Biochemist: The target is a RidA family protein from Chitinophagaceae: MKRQFIVLVFSLLFSSCATKLNSVLNKQFIHVGSGYSKAVTVIANNVKTIYIAGLTGDGDDLETQTKSVFVNIKMELEAAGATLKDVVKMNTYIVNYQPGNIEIFRRVRKEILGETNMPASTVVGVQALAVANKIIEIEAVAVIQINKKN

The starting binder is a nanobody: QVQLQESGGGLVMTGGSLRLSCAVSGRTRGIFLVAWFRQAPGKEREFVSGMHLFIEETYSADSVKDRFTISRDKTKNTVYLQMNSLKPEDTAVYYCAASTRSSVESLYRPEGMDYWGQGTQVTVSS

Here is the predicted structure of the unmutated complex.
Amino acid sequence: MKRQFIVLVFSLLFSSCATKLNSVLNKQFIHVGSGYSKAVTVIANNVKTIYIAGLTGDGDDLETQTKSVFVNIKMELEAAGATLKDVVKMNTYIVNYQPGNIEIFRRVRKEILGETNMPASTVVGVQALAVANKIIEIEAVAVIQINKKN
Amino acid sequence: QVQLQESGGGLVMTGGSLRLSCAVSGRTRGIFLVAWFRQAPGKEREFVSGMHLFIEETYSADSVKDRFTISRDKTKNTVYLQMNSLKPEDTAVYYCAASTRSSVESLYRPEGMDYWGQGTQVTVSS
């Protein structure tokens, strides 16, 4: 029992030394505001997961605000080291959803993201957003590999 | 407001090369499209090559696709047109243009562009 334990401890010590460069969970907070960050990154196992806060945009109608939101999301992704092509999940909230809203949203999304490797997507109607005079809010998650090529 | 400044035009012999530059400055965050157009004497402005900055895809007119290459330096916010194997019929004023429209179809027409540079002359002598 002692001899088995010594061998296991010695093996674990060698493994710990070999993995001493193993960092703990690495978190970054980007564009920190009052009560939230516009983006938070988490690095684990050579994967960076990027959480983009719900963002709004400027404009007089759904189409223009949707374009503006995508511009804002792109900026936060770039600050986190990613691009729109790295987005894997989107949640979209439209104030006082109308039947034609989905067609406007889908058209703008296609024009900005293209047609391949589209993220998982939820679009729902809501009664209101926290920010006055905004009719759409989008949150996103992106994932990138931070390892070099083989 | 967006400003576009072209450079790199000049006189070149048939078969030669030029690289045009378009520096994009100002409120550039809402720009989805950047394109090169050209206008020869007595002709209308025509599409040469362009880029959708969000999809990150490039497009070229059939007459130039084998000879001209568009590229971008994101750090300088500059778009380039590498023109190889130049011919006398490439002689024109070359314009850089940018658009806040997100549809790729807007790339091909002057009416789809919101901002224009002053133009740079390219002259290909025989």
């Amino acid at each position: 029992m002692k001899r088995q334990f010594i061998v296991l401890v010695f093996s674990l010590l060698f493994s710990s030394c070999a993995t001493k460069l193993n960092s703990v969970l690495n978190k970054q907070f980007i564009h920190v505001g009052s009560g939230y960050s516009k983006a938070v990154t988490v690095i684990a196992n050579n994967v960076k997961t990027i959480y983009i806060a719900g963002l709004t945009g400027d404009g007089d109608d759904l189409e223009t605000q949707t374009k503006s939101v995508f511009v804002n999301i792109k900026m936060e992704l770039e600050a986190a080291g990613a691009t729109l092509k790295d987005v894997v999940k989107m949640n979209t909230y439209i104030v006082n959803y109308q039947p034609g809203n989905i067609e406007i949203f889908r058209r703008v999304r296609k024009e900005i993201l293209g047609e391949t490797n589209m993220p998982a997507s939820t679009v729902v109607g809501v009664q209101a957003l926290a920010v006055a005079n905004k009719i759409i809010e989008i949150e996103a998650v992106a994932v990138i590999q931070i390892n070099k090529k083989n | 407001q967006v400003q576009l400044q072209e450079s790199g035009g000049g006189l070149v012999m048939t078969g030669g090369s030029l690289r045009l530059s378009c520096a994009v400055s100002g409120r550039t965050r809402g720009i989805f499209l950047v394109a090169w157009f050209r206008q020869a004497p007595g002709k209308e402005r025509e599409f040469v090559s362009g880029m959708h900055l969000f999809i990150e895809e490039t497009y070229s007119a059939d007459s130039v696709k084998d000879r001209f290459t568009i590229s971008r330096d994101k750090t300088k916010n500059t778009v380039y047109l590498q023109m190889n194997s130049l011919k006398p019929e490439d002689t024109a004023v070359y314009y850089c243009a940018a658009s806040t429209r997100s549809s790729v179809e807007s790339l091909y027409r002057p009416e789809g562009m919101d901002y224009w540079g002053q133009g740079t002359q390219v002259t290909v002598s025989s």

How does it sit?

Structural biologist: Every structure and outcome here is predicted rather than measured. Numbering runs sequentially along each chain, without an antibody scheme. In CDR1, R29 rests on target M75 and F32 on target I112. In CDR2, F54 lies against target V71, K74, L84 and I112, H52 hydrogen-bonds to the backbone of target E111, and I55 and E56 meet target K85. In CDR3, S102 and S103 contact target E111.

Biochemist: What happens with F54M and R101S?

Structural biologist: Predicted binding is improved, and this candidate becomes the running best. M54 trades target L84 for F70 while keeping V71, K74 and I112, perhaps because flexible methionine fits this largely nonpolar patch better. In CDR3, R101 has no stable partner, whereas S101 grazes target K67. Binder E56 also gains a salt bridge to target K74. Either mutation could be responsible.

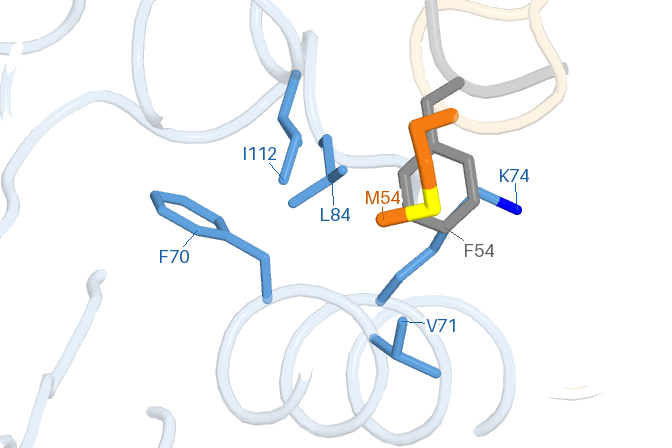
F54M is shown with the old side chain gray, the new one orange, and target F70, V71, K74, L84 and I112 blue. Each close-up shows one of several predicted models, with close polar atoms joined by dashes; the discussion ignores those that don't recur across predictions.

Biochemist: What about M54W with S103K?

Structural biologist: Predicted affinity is far lower, and no reliable binding position emerges. Tryptophan may crowd the patch that methionine fills, or lysine may disturb CDR3 where serine rests on target E111.

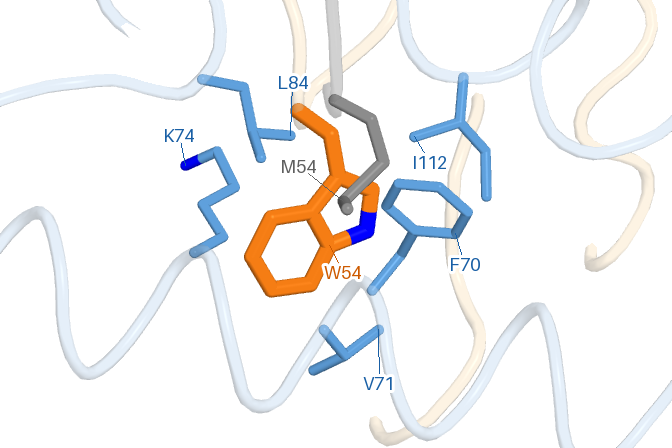
M54W is overlaid on the earlier design's pose, beside target F70, V71, K74, L84 and I112.

Biochemist: And R29G, F32L and I55T?

Structural biologist: Predicted binding is sharply reduced, with the nanobody's placement uncertain. In the running best, R29 hydrogen-bonds to target N72, F32 covers target K67, V71 and I112, and I55 only skims the surface. Losing arginine's reach and phenylalanine's broad ring is a plausible cause.

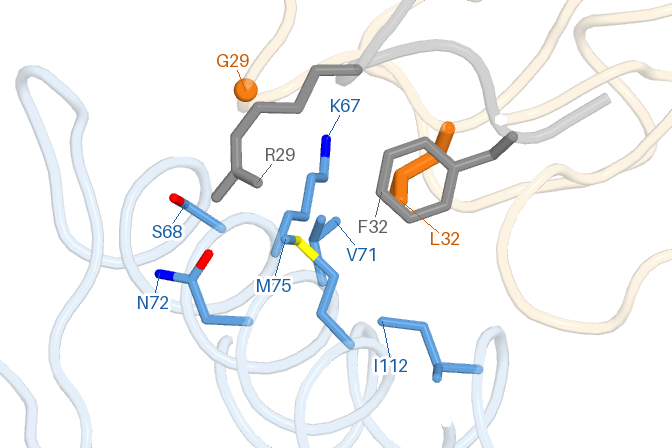
F32L and R29G appear with target K67, S68, V71, N72, M75 and I112.

Biochemist: How do I55R, E56D and S102L fare?

Structural biologist: Predicted affinity is higher, and all three carry forward. R55 replaces isoleucine's glancing contacts with a salt bridge to target E111 and a hydrogen bond to its backbone. The shorter D56 keeps the bridge to target K74. L102 gives up serine's hydrogen bond to target E111 but lies against K67, E111 and I112. Even charged side chains have nonpolar stems, which may suit leucine.

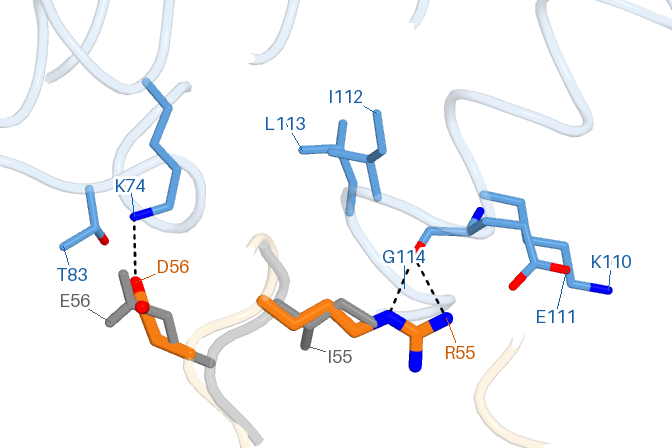
I55R and E56D appear with target K74, T83, K110, E111, I112, L113 and G114.

Biochemist: What comes of H52Y and L102I?

Structural biologist: Predicted binding is greatly reduced, and the complex has no dependable arrangement. The larger tyrosine may be unable to reproduce histidine's bond to the backbone of target E111. Isoleucine branches closer to the main chain than leucine and may fit poorly against target K67 and I112.

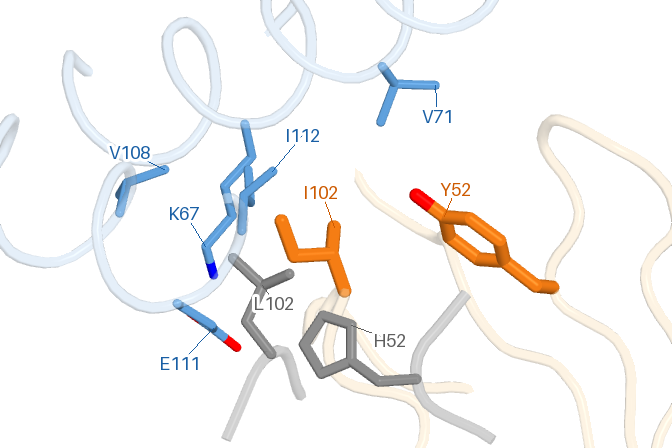
L102I and H52Y are drawn with target K67, V71, V108, E111 and I112.

Biochemist: Suppose the mutations are R29L and D56S.

Structural biologist: This candidate has much lower predicted affinity. R29 hydrogen-bonds to target S68 and N72, while leucine, with no polar tip, merely brushes V71 and M75. The neutral S56 loses the salt bridge to target K74 and finds no lasting replacement. Both polar attachments may matter.

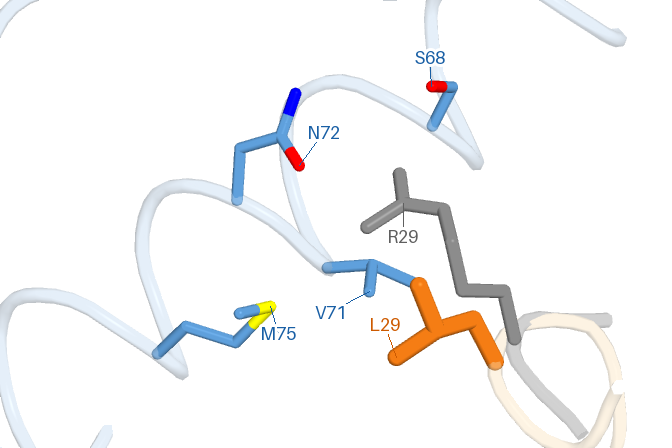
R29L is shown beside target S68, V71, N72 and M75.

Biochemist: What do R55K and D56N do?

Structural biologist: They leave predicted binding strongly reduced. K55 still leans on target E111, but without arginine's salt bridge or hydrogen bond. N56 only grazes target K74, and binder E57 loses its bridge to target K85. Keeping just the charge at 55 and the shape at 56 seems insufficient.

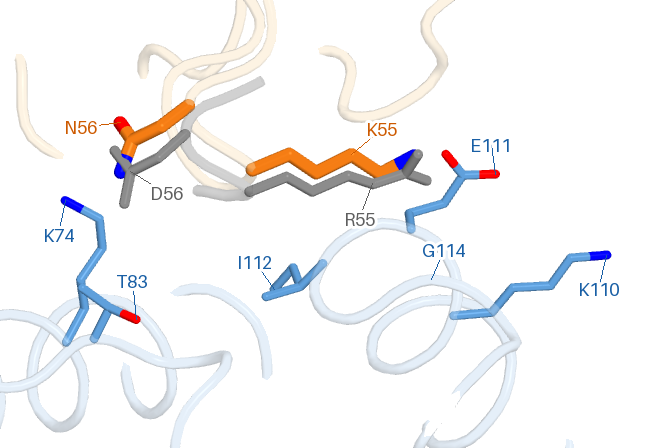
R55K and D56N appear with target K74, T83, K110, E111, I112 and G114.

Biochemist: How about M54F with S103P?

Structural biologist: Predicted affinity is much lower. F54 again touches target L84 instead of F70, and the bridges from binder D56 and E57 to target K74 and K85 disappear, suggesting that the ring shifts CDR2. P103, like serine, hardly meets target E111, though proline could constrain CDR3.

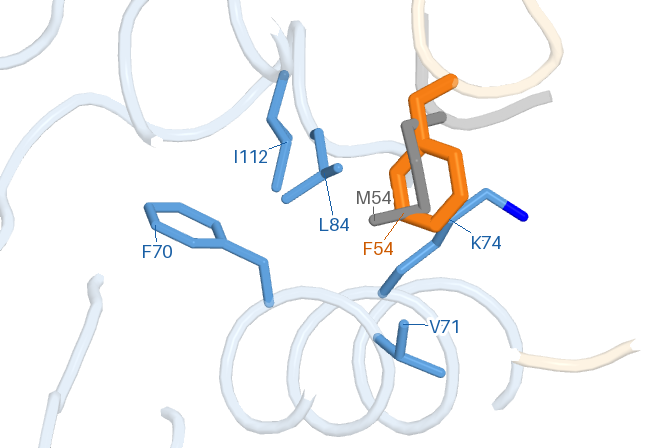
M54F is drawn among target F70, V71, K74, L84 and I112.

Biochemist: And H52R, R55N and V104H together?

Structural biologist: Predicted binding is heavily reduced, with no trustworthy placement to inspect. All three original residues meet target E111, although V104 in CDR3 does so only faintly. A longer side chain at 52 and a shorter, neutral one at 55 may undo the bonds there.

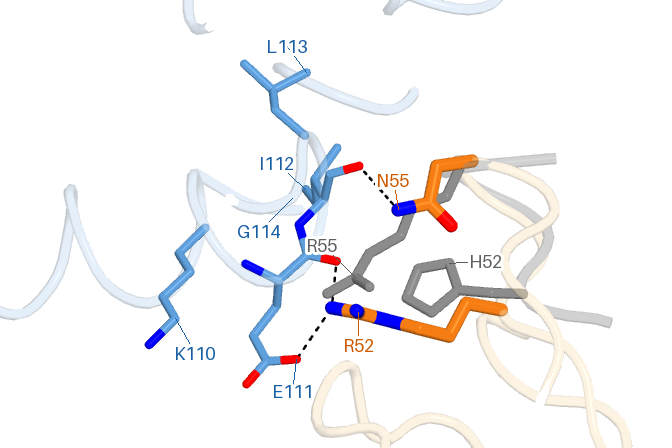
R55N and H52R appear with target K110, E111, I112, L113 and G114.

Biochemist: What follows from F32W, M54V and R55D?

Structural biologist: Far lower predicted affinity, and an unresolved binding position. Aspartate would put negative charge near target E111, where arginine pairs with it. Valine may lack methionine's reach toward target F70, and tryptophan may crowd the spot where F32 meets target K67 and V71.

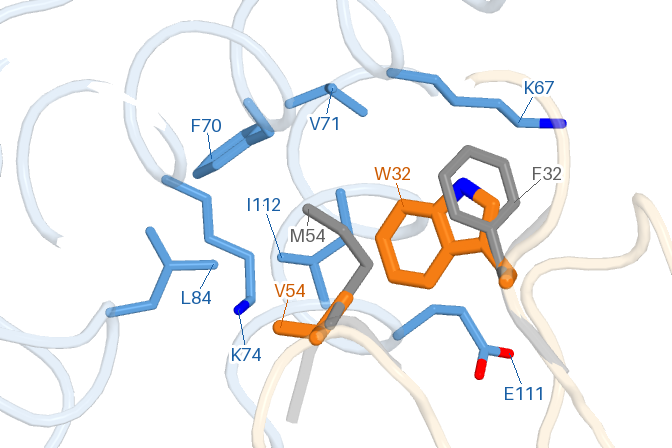
M54V and F32W are overlaid on the earlier design's pose, with target K67, F70, V71, K74, L84, E111 and I112.

Biochemist: Where do R55L, L102F and S103H lead?

Structural biologist: Predicted binding is sharply reduced, with no reliable placement. L55 cannot form arginine's salt bridge to target E111. The rings at binder 102 and 103 may also crowd that target residue, which L102 rests on and S103 only brushes in the running best.

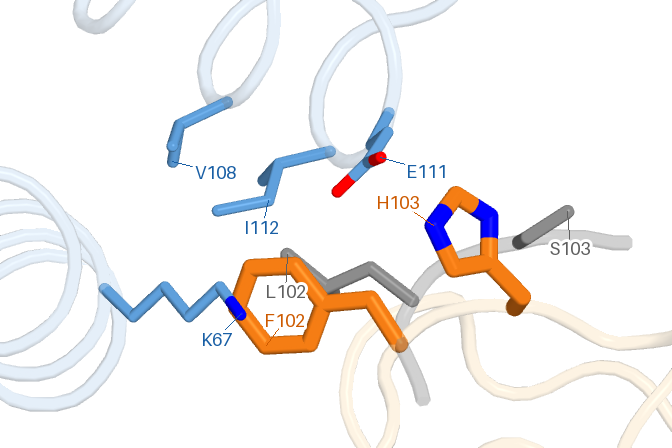
L102F and S103H appear with target K67, V108, E111 and I112.

Biochemist: How does the candidate with G30L and T100K do?

Structural biologist: Predicted binding is improved, making it the running best. Neither original residue holds a steady contact. Now L30 in CDR1 rests against target K67, and K100 in CDR3 lightly touches it. Leucine plausibly adds nonpolar contact along the target lysine's stem, though its effect is not isolated. The gain comes despite binder R55 losing its salt bridge to target E111.

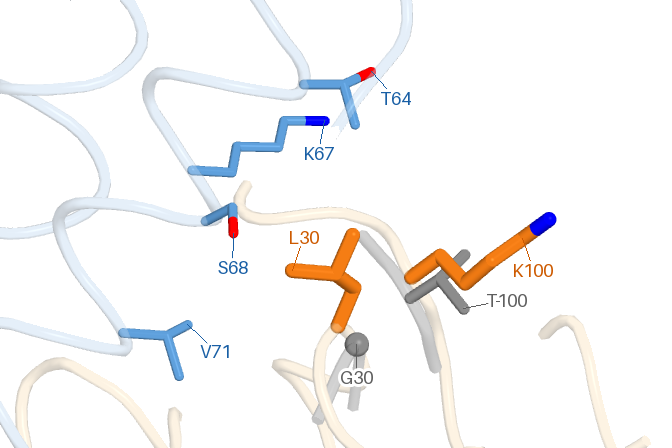
G30L and T100K appear with target T64, K67, S68 and V71.

Biochemist: What about R29T and H52K?

Structural biologist: Predicted affinity ends up far lower. T29 loses arginine's hydrogen bonds to target S68 and N72 and scarcely reaches V71. K52 swaps histidine's backbone bond for a salt bridge with target E111, while binder D56 and E57 lose their bridges. The new charge pair apparently cannot compensate.

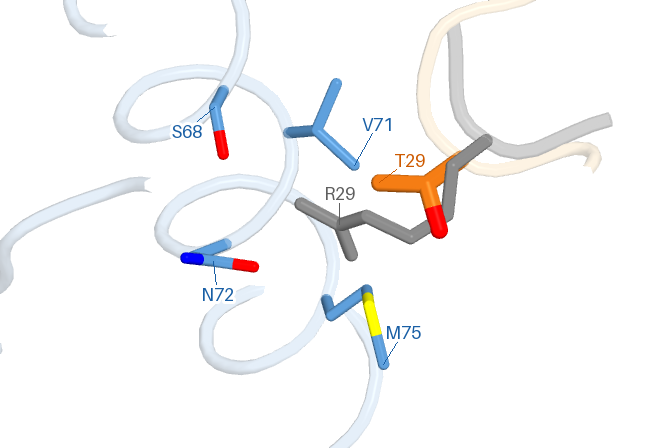
R29T is shown beside target S68, V71, N72 and M75.

Biochemist: And L102Y with S103A?

Structural biologist: Predicted binding is greatly reduced. Y102 hydrogen-bonds to target E63 and R107 and exchanges I112 for V108, while A103 skims target E111 as serine does. Binder R55 even regains its salt bridge. Leaving target I112 may cost something, but the contacts do not explain so large a drop.

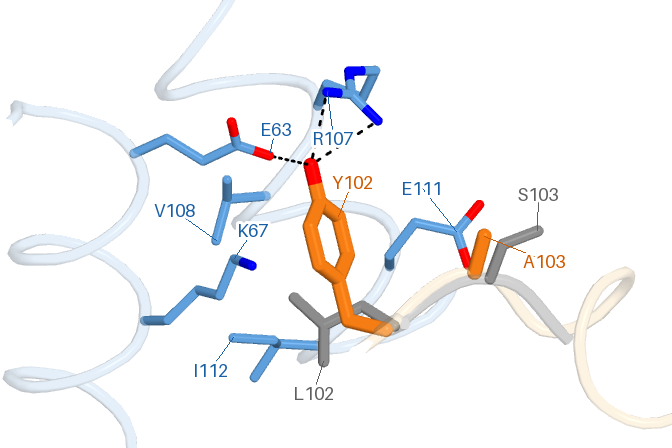
L102Y and S103A appear with target E63, K67, R107, V108, E111 and I112.

Biochemist: What is the result of M54W and R55Y?

Structural biologist: Much lower predicted affinity. W54 touches target L84 in place of F70 and bonds to the backbone of I112. Y55 bonds to the target backbone at E111, I112 and G114, replacing R55's link to target K85. Meanwhile binder R29, H52 and D56 lose their bonds to target S68, E111 and K74, respectively. The bulky rings may displace the surrounding loops.

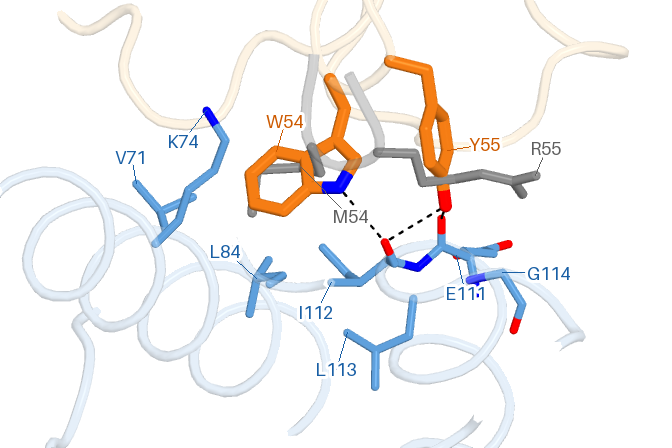
M54W and R55Y are drawn with target V71, K74, L84, E111, I112, L113 and G114.

Biochemist: Which design is best overall?

Structural biologist: It combines G30L, F54M, I55R, E56D, T100K, R101S and S102L, with a confidently modelled interface and far higher predicted affinity than the start: QVQLQESGGGLVMTGGSLRLSCAVSGRTRLIFLVAWFRQAPGKEREFVSGMHLMRDETYSADSVKDRFTISRDKTKNTVYLQMNSLKPEDTAVYYCAASKSLSVESLYRPEGMDYWGQGTQVTVSS

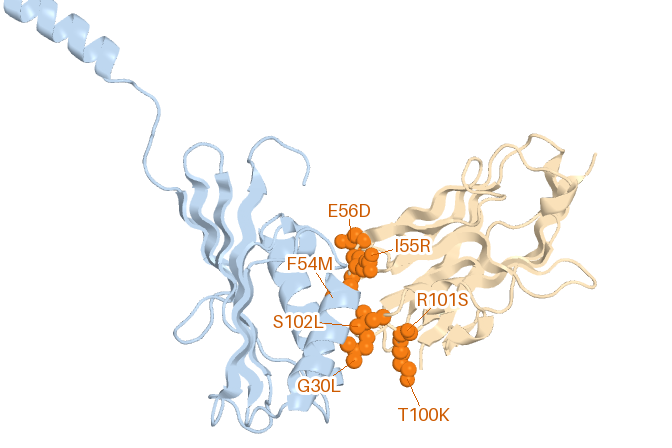
The whole complex shows the target in pale blue and the binder in pale orange, with side chains that differ from the start as orange spheres.

Biochemist: What does this target want from a binder?

Structural biologist: The predictions favor a nonpolar center with polar attachments around it, although grouped mutations leave individual roles inferred. The center has flexible M54 against target F70, V71, K74 and I112, with binder L30, F32 and L102 gathered around target K67. Around it, they favor R29 reaching target S68 and N72, H52 bonding to the backbone of target E111, and R55 against target I112. Acidic D56 and E57 pair with target K74 and K85, and the binder's own framework K74 pairs with target E78.

They disfavor candidates that put aromatic rings at binder 54 or 102, replace R29 or H52, or neutralize 56. Added hydrogen bonds alone do not ensure higher predicted affinity, especially when existing attachments give way.